The starting design is a 71-residue helical minibinder, set against a VapC family toxin from a type II toxin-antitoxin system of Azospirillum.

Target: MKRLTSSIVADVSLVVKWVVAEEDSDKAKVVGLGRTLLAPDLLLVECANILWRHQRRGEIGQDTAMAALTVLQAGPFTWTRDSELVGDACRLSTELNHPVYDCLYLALARQTGVPVVTADLRFAGIVQRFPAFSGSVLALNALE

Starting design: SVDFLIYRFLGSVDLPEAEELQRLIASGKITDKEIEERLKRIAASGDEQAIVLLALRQADMRDKERARQDQ

The binder rests on its first and fourth helices. From the first, Phe4 and Leu5 meet the target's Trp18, while Phe9 lies against its Val71, Leu72, Gly75 and Pro76. The fourth follows the target helix from Asp63 to Ala74, with nonpolar contacts in the middle and polar ones toward the ends.

All structures here, and all verdicts on whether binding rises, falls or holds, come from computation rather than measurement. Each design is made from the best so far, called the reference, and compared with it. Substitutions are always in the binder.

## Lysine at 52

Q: Val52, on the fourth helix, touches the target's Thr70 and Val71. What does Val52Lys do?

A: Predicted binding is improved, and this design becomes the reference. Lysine lies along the target's Thr70 and Ala74. The position probably suits a long side chain that offers carbon to the surface and a polar tip to water.

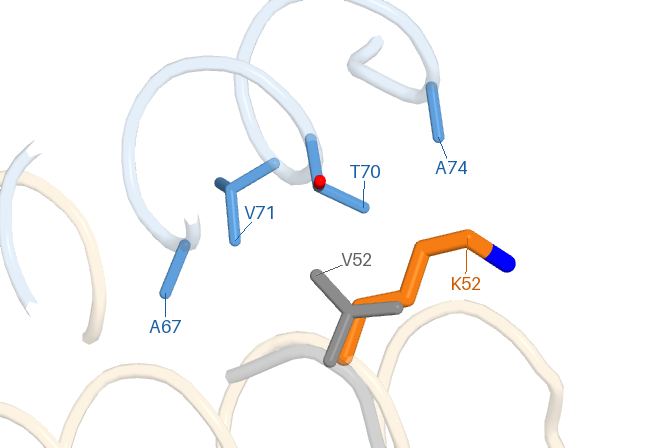
Val52Lys beside target Ala67, Thr70, Val71 and Ala74, with the old side chain gray, the new one orange and the target's residues blue. These views use one predicted model apiece and draw its polar contacts as dashes; some don't hold up in repeat predictions, and the text doesn't count them.

## Glutamine at 52

Q: Lys52 spans the target's Thr70 and Ala74. What happens when Lys52Gln removes its charge?

A: Predicted binding is unchanged, so lysine stays. Glutamine keeps only the target's Thr70, suggesting that neither the charge nor the Ala74 contact is essential here.

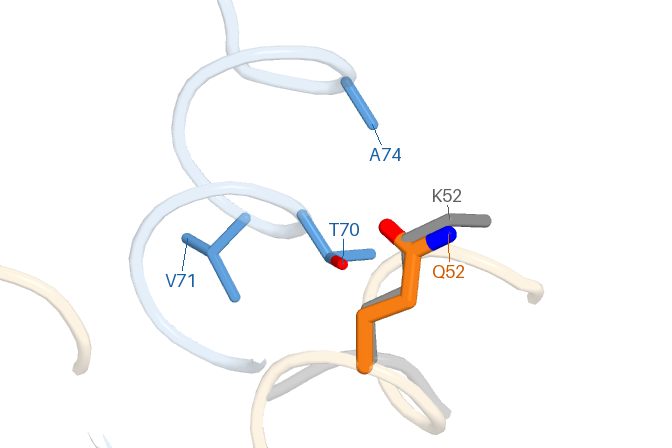
Lys52Gln with target Thr70, Val71 and Ala74.

## Positions 8 and 56

Q: Arg8, on the first helix, touches the target's Leu33 and hydrogen-bonds to its backbone at Gly32 and Arg35. Leu56 covers target Ala67, Ala68 and Val71. How does Arg8Trp/Leu56Val fare?

A: It is predicted to bind worse. Tryptophan trades those hydrogen bonds for a broad nonpolar patch including target Trp18, Leu37 and Phe77, while valine keeps leucine's partners. Either substitution could be responsible.

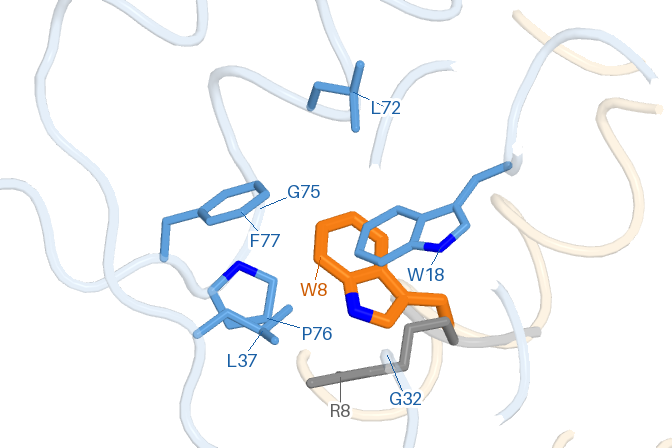
Arg8Trp with target Trp18, Gly32, Leu37, Leu72, Gly75, Pro76 and Phe77.

## Threonine at 5

Q: Leu5 sits against the target's Trp18, Val19 and Ala68. What follows from Leu5Thr?

A: Predicted affinity decreases. Threonine hydrogen-bonds to the backbone of target Trp18 but gives up leucine's packing. A hydroxyl is probably a poor exchange for carbon on this nonpolar patch.

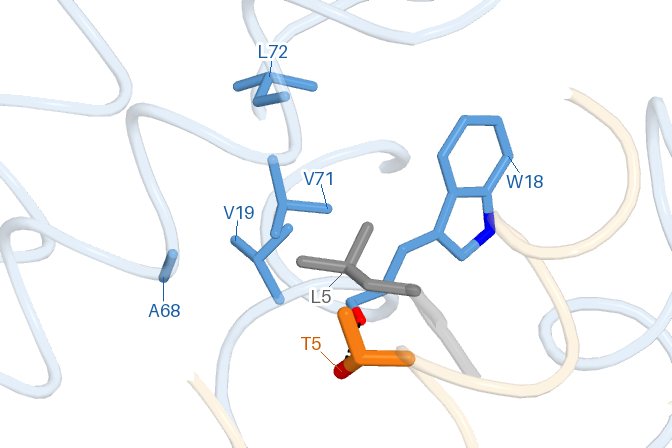
Leu5Thr with target Trp18, Val19, Ala68, Val71 and Leu72.

## Positions 52 and 60

Q: Lys52 touches the target's Thr70 and Ala74, and Asp60 has a backbone hydrogen bond with its Thr64. What about Lys52Gly/Asp60Pro?

A: The predicted loss is large, and the binder cannot be placed reliably. Glycine and proline both tend to destabilize helices, so the fourth helix may suffer, though their shares cannot be separated.

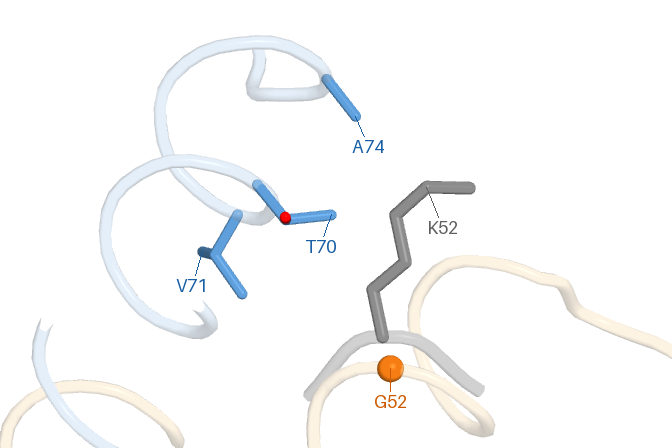
Lys52Gly, laid onto the earlier design's pose, with target Thr70, Val71 and Ala74.

## Positions 8 and 9

Q: Arg8 bonds to the target's backbone, and Phe9 lies among its Val71, Leu72, Gly75, Pro76 and Phe77. Where does Arg8Val/Phe9Met land?

A: It scores below the reference. Valine touches target Trp18 and Gly32, and methionine meets Trp18, Val71 and Pro76. Both arginine's hydrogen bonds and the aromatic ring are gone, so this design alone cannot assign the cost.

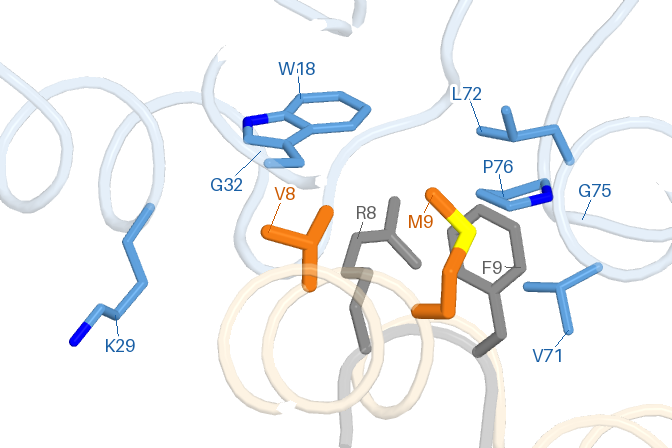
Arg8Val/Phe9Met with target Trp18, Lys29, Gly32, Val71, Leu72, Gly75 and Pro76.

## Positions 9 and 66

Q: Phe9 occupies the nonpolar patch around target Pro76, and Arg66, on the fourth helix, forms a salt bridge with target Asp63. What comes of Phe9Tyr/Arg66Tyr?

A: Predicted binding is greatly reduced. Tyr9 keeps most of phenylalanine's partners but loses target Phe77, and Tyr66 makes no lasting contact. A hydroxyl in nonpolar surroundings and the missing salt bridge are both plausible causes.

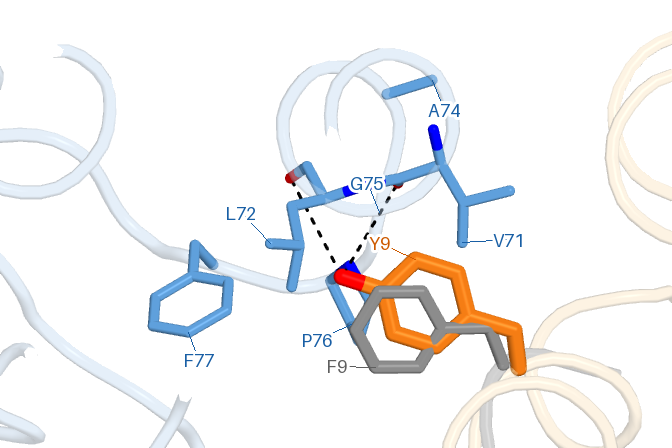
Phe9Tyr with target Val71, Leu72, Ala74, Gly75, Pro76 and Phe77.

## Glutamate at 7

Q: Tyr7, on the first helix, leans against the target's Leu33. What does Tyr7Glu do?

A: The result is a predicted loss. Glutamate finds no stable partner, which suggests that the ring's cover over the target leucine is useful.

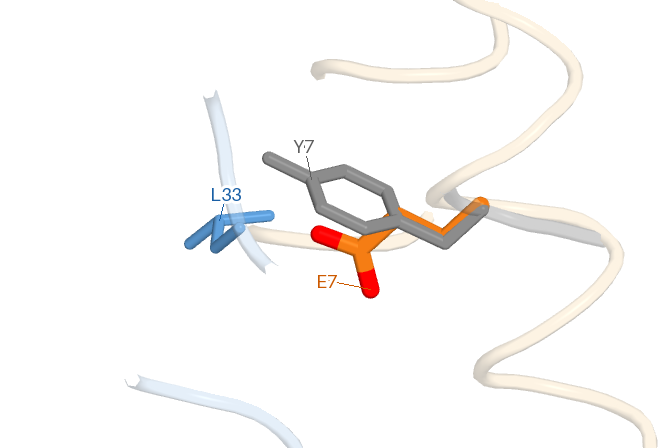
Tyr7Glu with target Leu33.

## Valine at 5

Q: Leu5 touches the target's Trp18, Val19 and Ala68. How does Leu5Val compare?

A: Predicted affinity holds about level, and leucine stays. Valine retains only target Trp18. Since it resembles threonine in size and shape, nonpolar character seems to matter more here than reach.

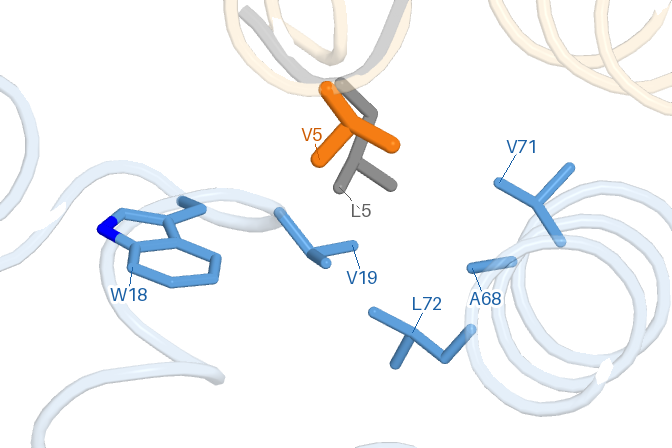
Leu5Val with target Trp18, Val19, Ala68, Val71 and Leu72.

## Histidine at 62

Q: Arg62, on the fourth helix, forms a salt bridge with the target's Asp63. What is the effect of Arg62His?

A: Predicted binding is essentially unchanged, and arginine is kept. Histidine makes no persistent contact, and the bridge from binder Arg66 disappears too. These charge pairs probably contribute little, as is common where water competes for them.

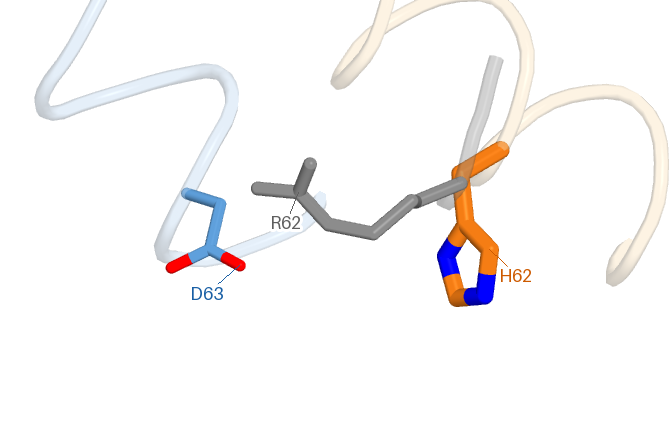
Arg62His with target Asp63.

## Tyrosine at 9

Q: Phe9 nestles among the target's Val71, Leu72, Gly75, Pro76 and Phe77. What does Phe9Tyr do alone?

A: This design is predicted to bind worse. Tyrosine holds no consistent contact, and binder Ser1 picks up new hydrogen bonds, hinting at a shifted pose. The patch apparently accommodates the hydroxyl poorly, which may account for part of the drop with Phe9Tyr/Arg66Tyr.

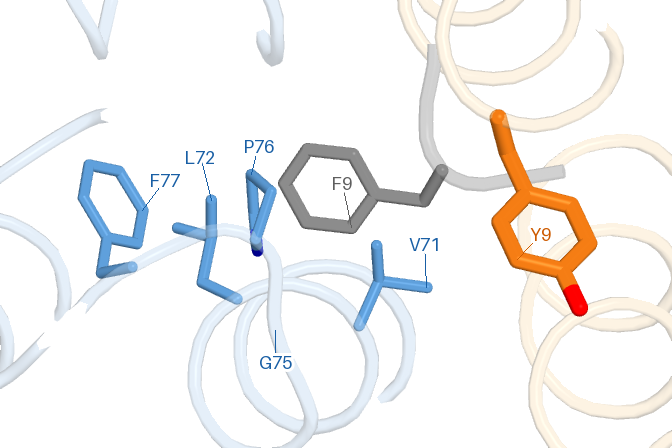
Phe9Tyr with target Val71, Leu72, Gly75, Pro76 and Phe77.

## Methionine at 49

Q: Gln49, on the fourth helix, only grazes the target's Val71, Ala74 and Gly75. What about Gln49Met?

A: Predicted affinity increases, and this design, carrying Lys52 and Met49, becomes the reference. Methionine settles against target Ala74. Its flexible nonpolar chain probably suits that methyl group better than an amide does.

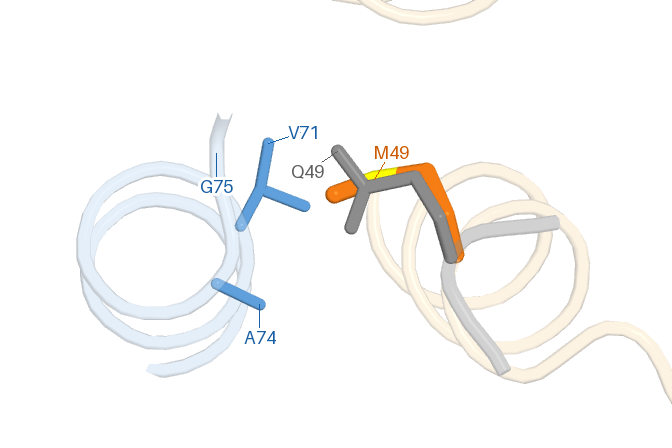
Gln49Met with target Val71, Ala74 and Gly75.

## Methionine at 9

Q: Phe9 still contacts the target's Val71, Leu72, Gly75, Pro76 and Phe77. How does Phe9Met fare alone?

A: It scores level with the reference and is not adopted. Methionine touches target Trp18, Val71 and Pro76, while binder Leu5 gains contact with target Ala68 and Val71. Position 9 seems to need nonpolar bulk but not a ring. That points to Arg8Val as the likelier cost in the earlier pair, although the reference has since changed.

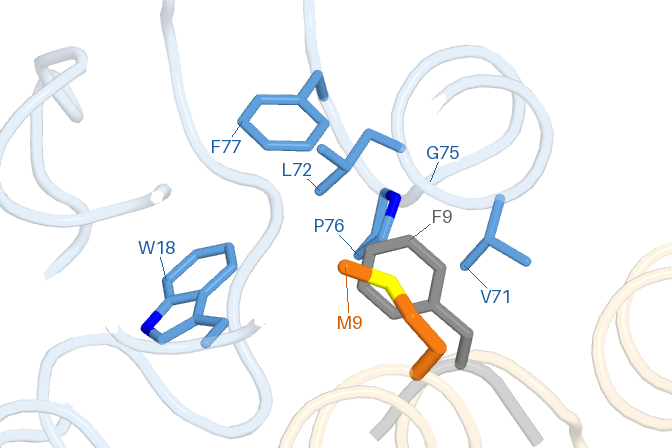
Phe9Met with target Trp18, Val71, Leu72, Gly75, Pro76 and Phe77.

## Glutamine at 53

Q: Leu53, on the fourth helix, rests against the target's Val71. What follows from Leu53Gln?

A: Predicted affinity decreases sharply. Glutamine still reaches target Val71, so the contacts alone do not explain the drop. Burying an amide there is probably costly, and leucine may also support the binder's own fold.

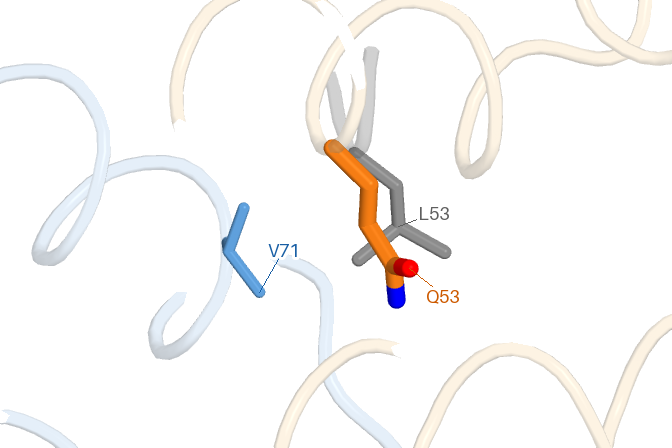
Leu53Gln with target Val71.

## Positions 9 and 44

Q: Phe9 sits in the patch around target Pro76, while Ala44, on the third helix, has no regular target partner. What does Phe9Met/Ala44Glu do?

A: Predicted binding stays about the same, and the reference stands. Methionine again meets target Trp18, Val71 and Pro76, and glutamate remains out of contact. The added charge appears to make little difference.

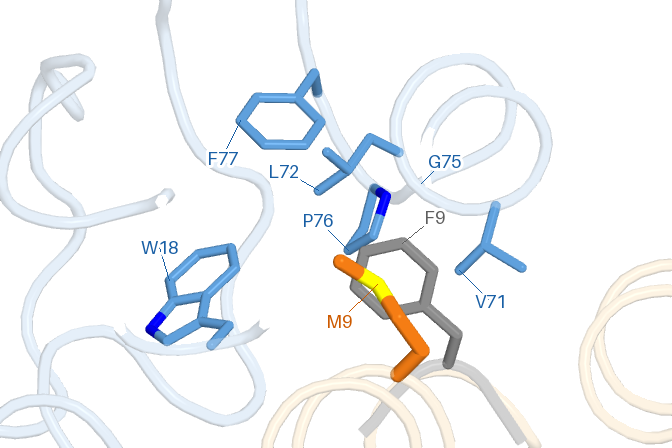
Phe9Met with target Trp18, Val71, Leu72, Gly75, Pro76 and Phe77.

## Valine at 55

Q: Ala55, on the fourth helix, just brushes the target's Ala67. What comes of Ala55Val?

A: There is no clear predicted gain or loss, so alanine remains. Valine also only skims target Ala67, suggesting a position too peripheral for the extra bulk to matter.

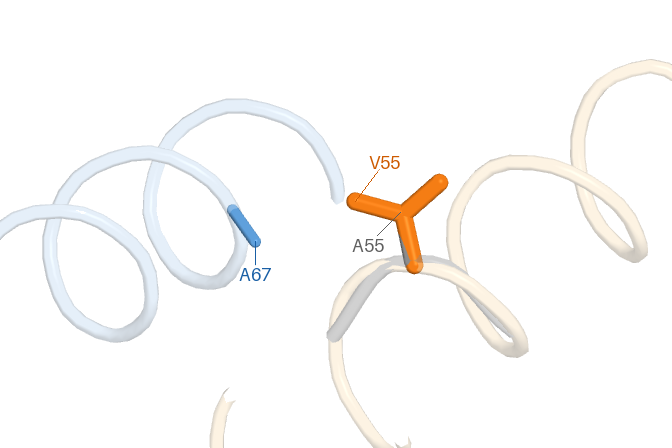
Ala55Val with target Ala67.

## Positions 52 and 53

Q: Lys52 lies along the target's Thr70 and Ala74, and Leu53 touches its Val71. Where does Lys52Ile/Leu53Lys land?

A: It scores far below the reference, with no dependable placement on the target. A charge at 53 is a likely cause, given the glutamine result, but isoleucine's part is not isolated.

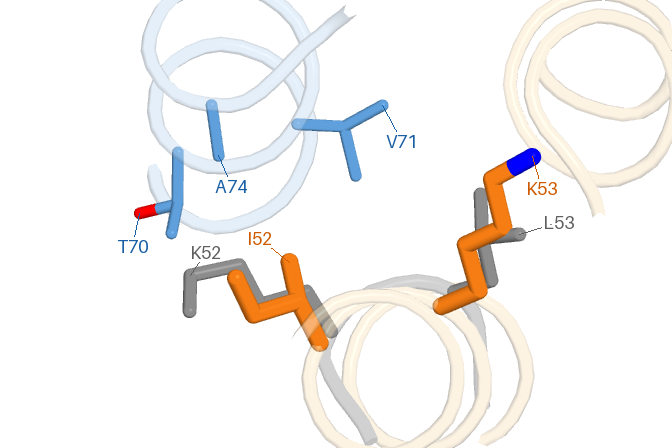
Lys52Ile/Leu53Lys with target Thr70, Val71 and Ala74.

## Positions 3 and 9

Q: Asp3, on the first helix, has no lasting target contact, and Phe9 occupies the patch around target Pro76. How does Asp3Arg/Phe9Met fare?

A: It is predicted to bind better, and both substitutions are kept. Methionine takes its familiar place against target Trp18, Val71 and Pro76, and binder Ser1 gains a backbone hydrogen bond to target Ala21. Phe9Met alone was neutral, so the gain seems to need Asp3Arg. Arginine makes no stable contact that would explain it, though the charge reversal might suit the target's acidic Glu22, Glu23 and Asp24 from a distance.

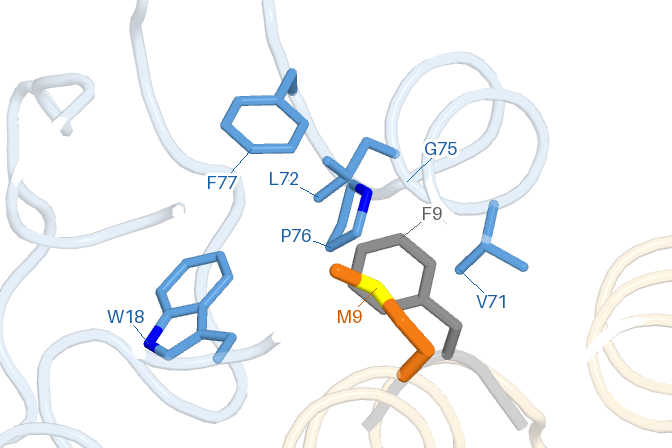
Phe9Met with target Trp18, Val71, Leu72, Gly75, Pro76 and Phe77.

## What the target wants

The best design overall carries Asp3Arg/Phe9Met/Gln49Met/Val52Lys. It is predicted to bind far better than the starting design, with a confidently modelled interface.

Final design: SVRFLIYRMLGSVDLPEAEELQRLIASGKITDKEIEERLKRIAASGDEMAIKLLALRQADMRDKERARQDQ

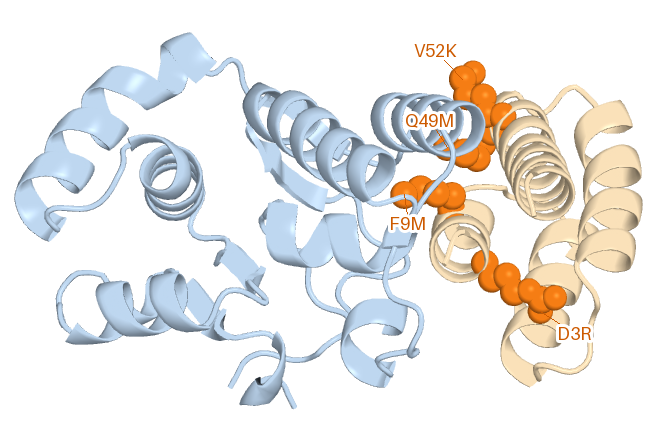
The whole final complex, with the target pale blue, the binder pale orange and the side chains that differ from the start as orange spheres.

The predictions favor nonpolar cover for the target's Trp18, Val71 and Pro76. On the binder, that means leucine or valine at 5, phenylalanine or methionine at 9, and leucine at 53, with Phe4 and Leu56 completing the modelled surface. Around it, they favor binder Tyr7 over target Leu33, Met49 against target Ala74, and a long polar side chain, lysine or glutamine, at 52 beside target Thr70.

Arginine is favored at binder position 3, at least alongside Met9. It is also the safer choice at 8, though that position was only changed in pairs. The binder's salt bridges to target Asp63 appear dispensable, and its positions 44 and 55 tolerate the changes tried.

The predictions argue against hydroxyls at binder positions 5 and 9, glutamate at 7, polar or charged side chains at 53, and glycine and proline together in the fourth helix.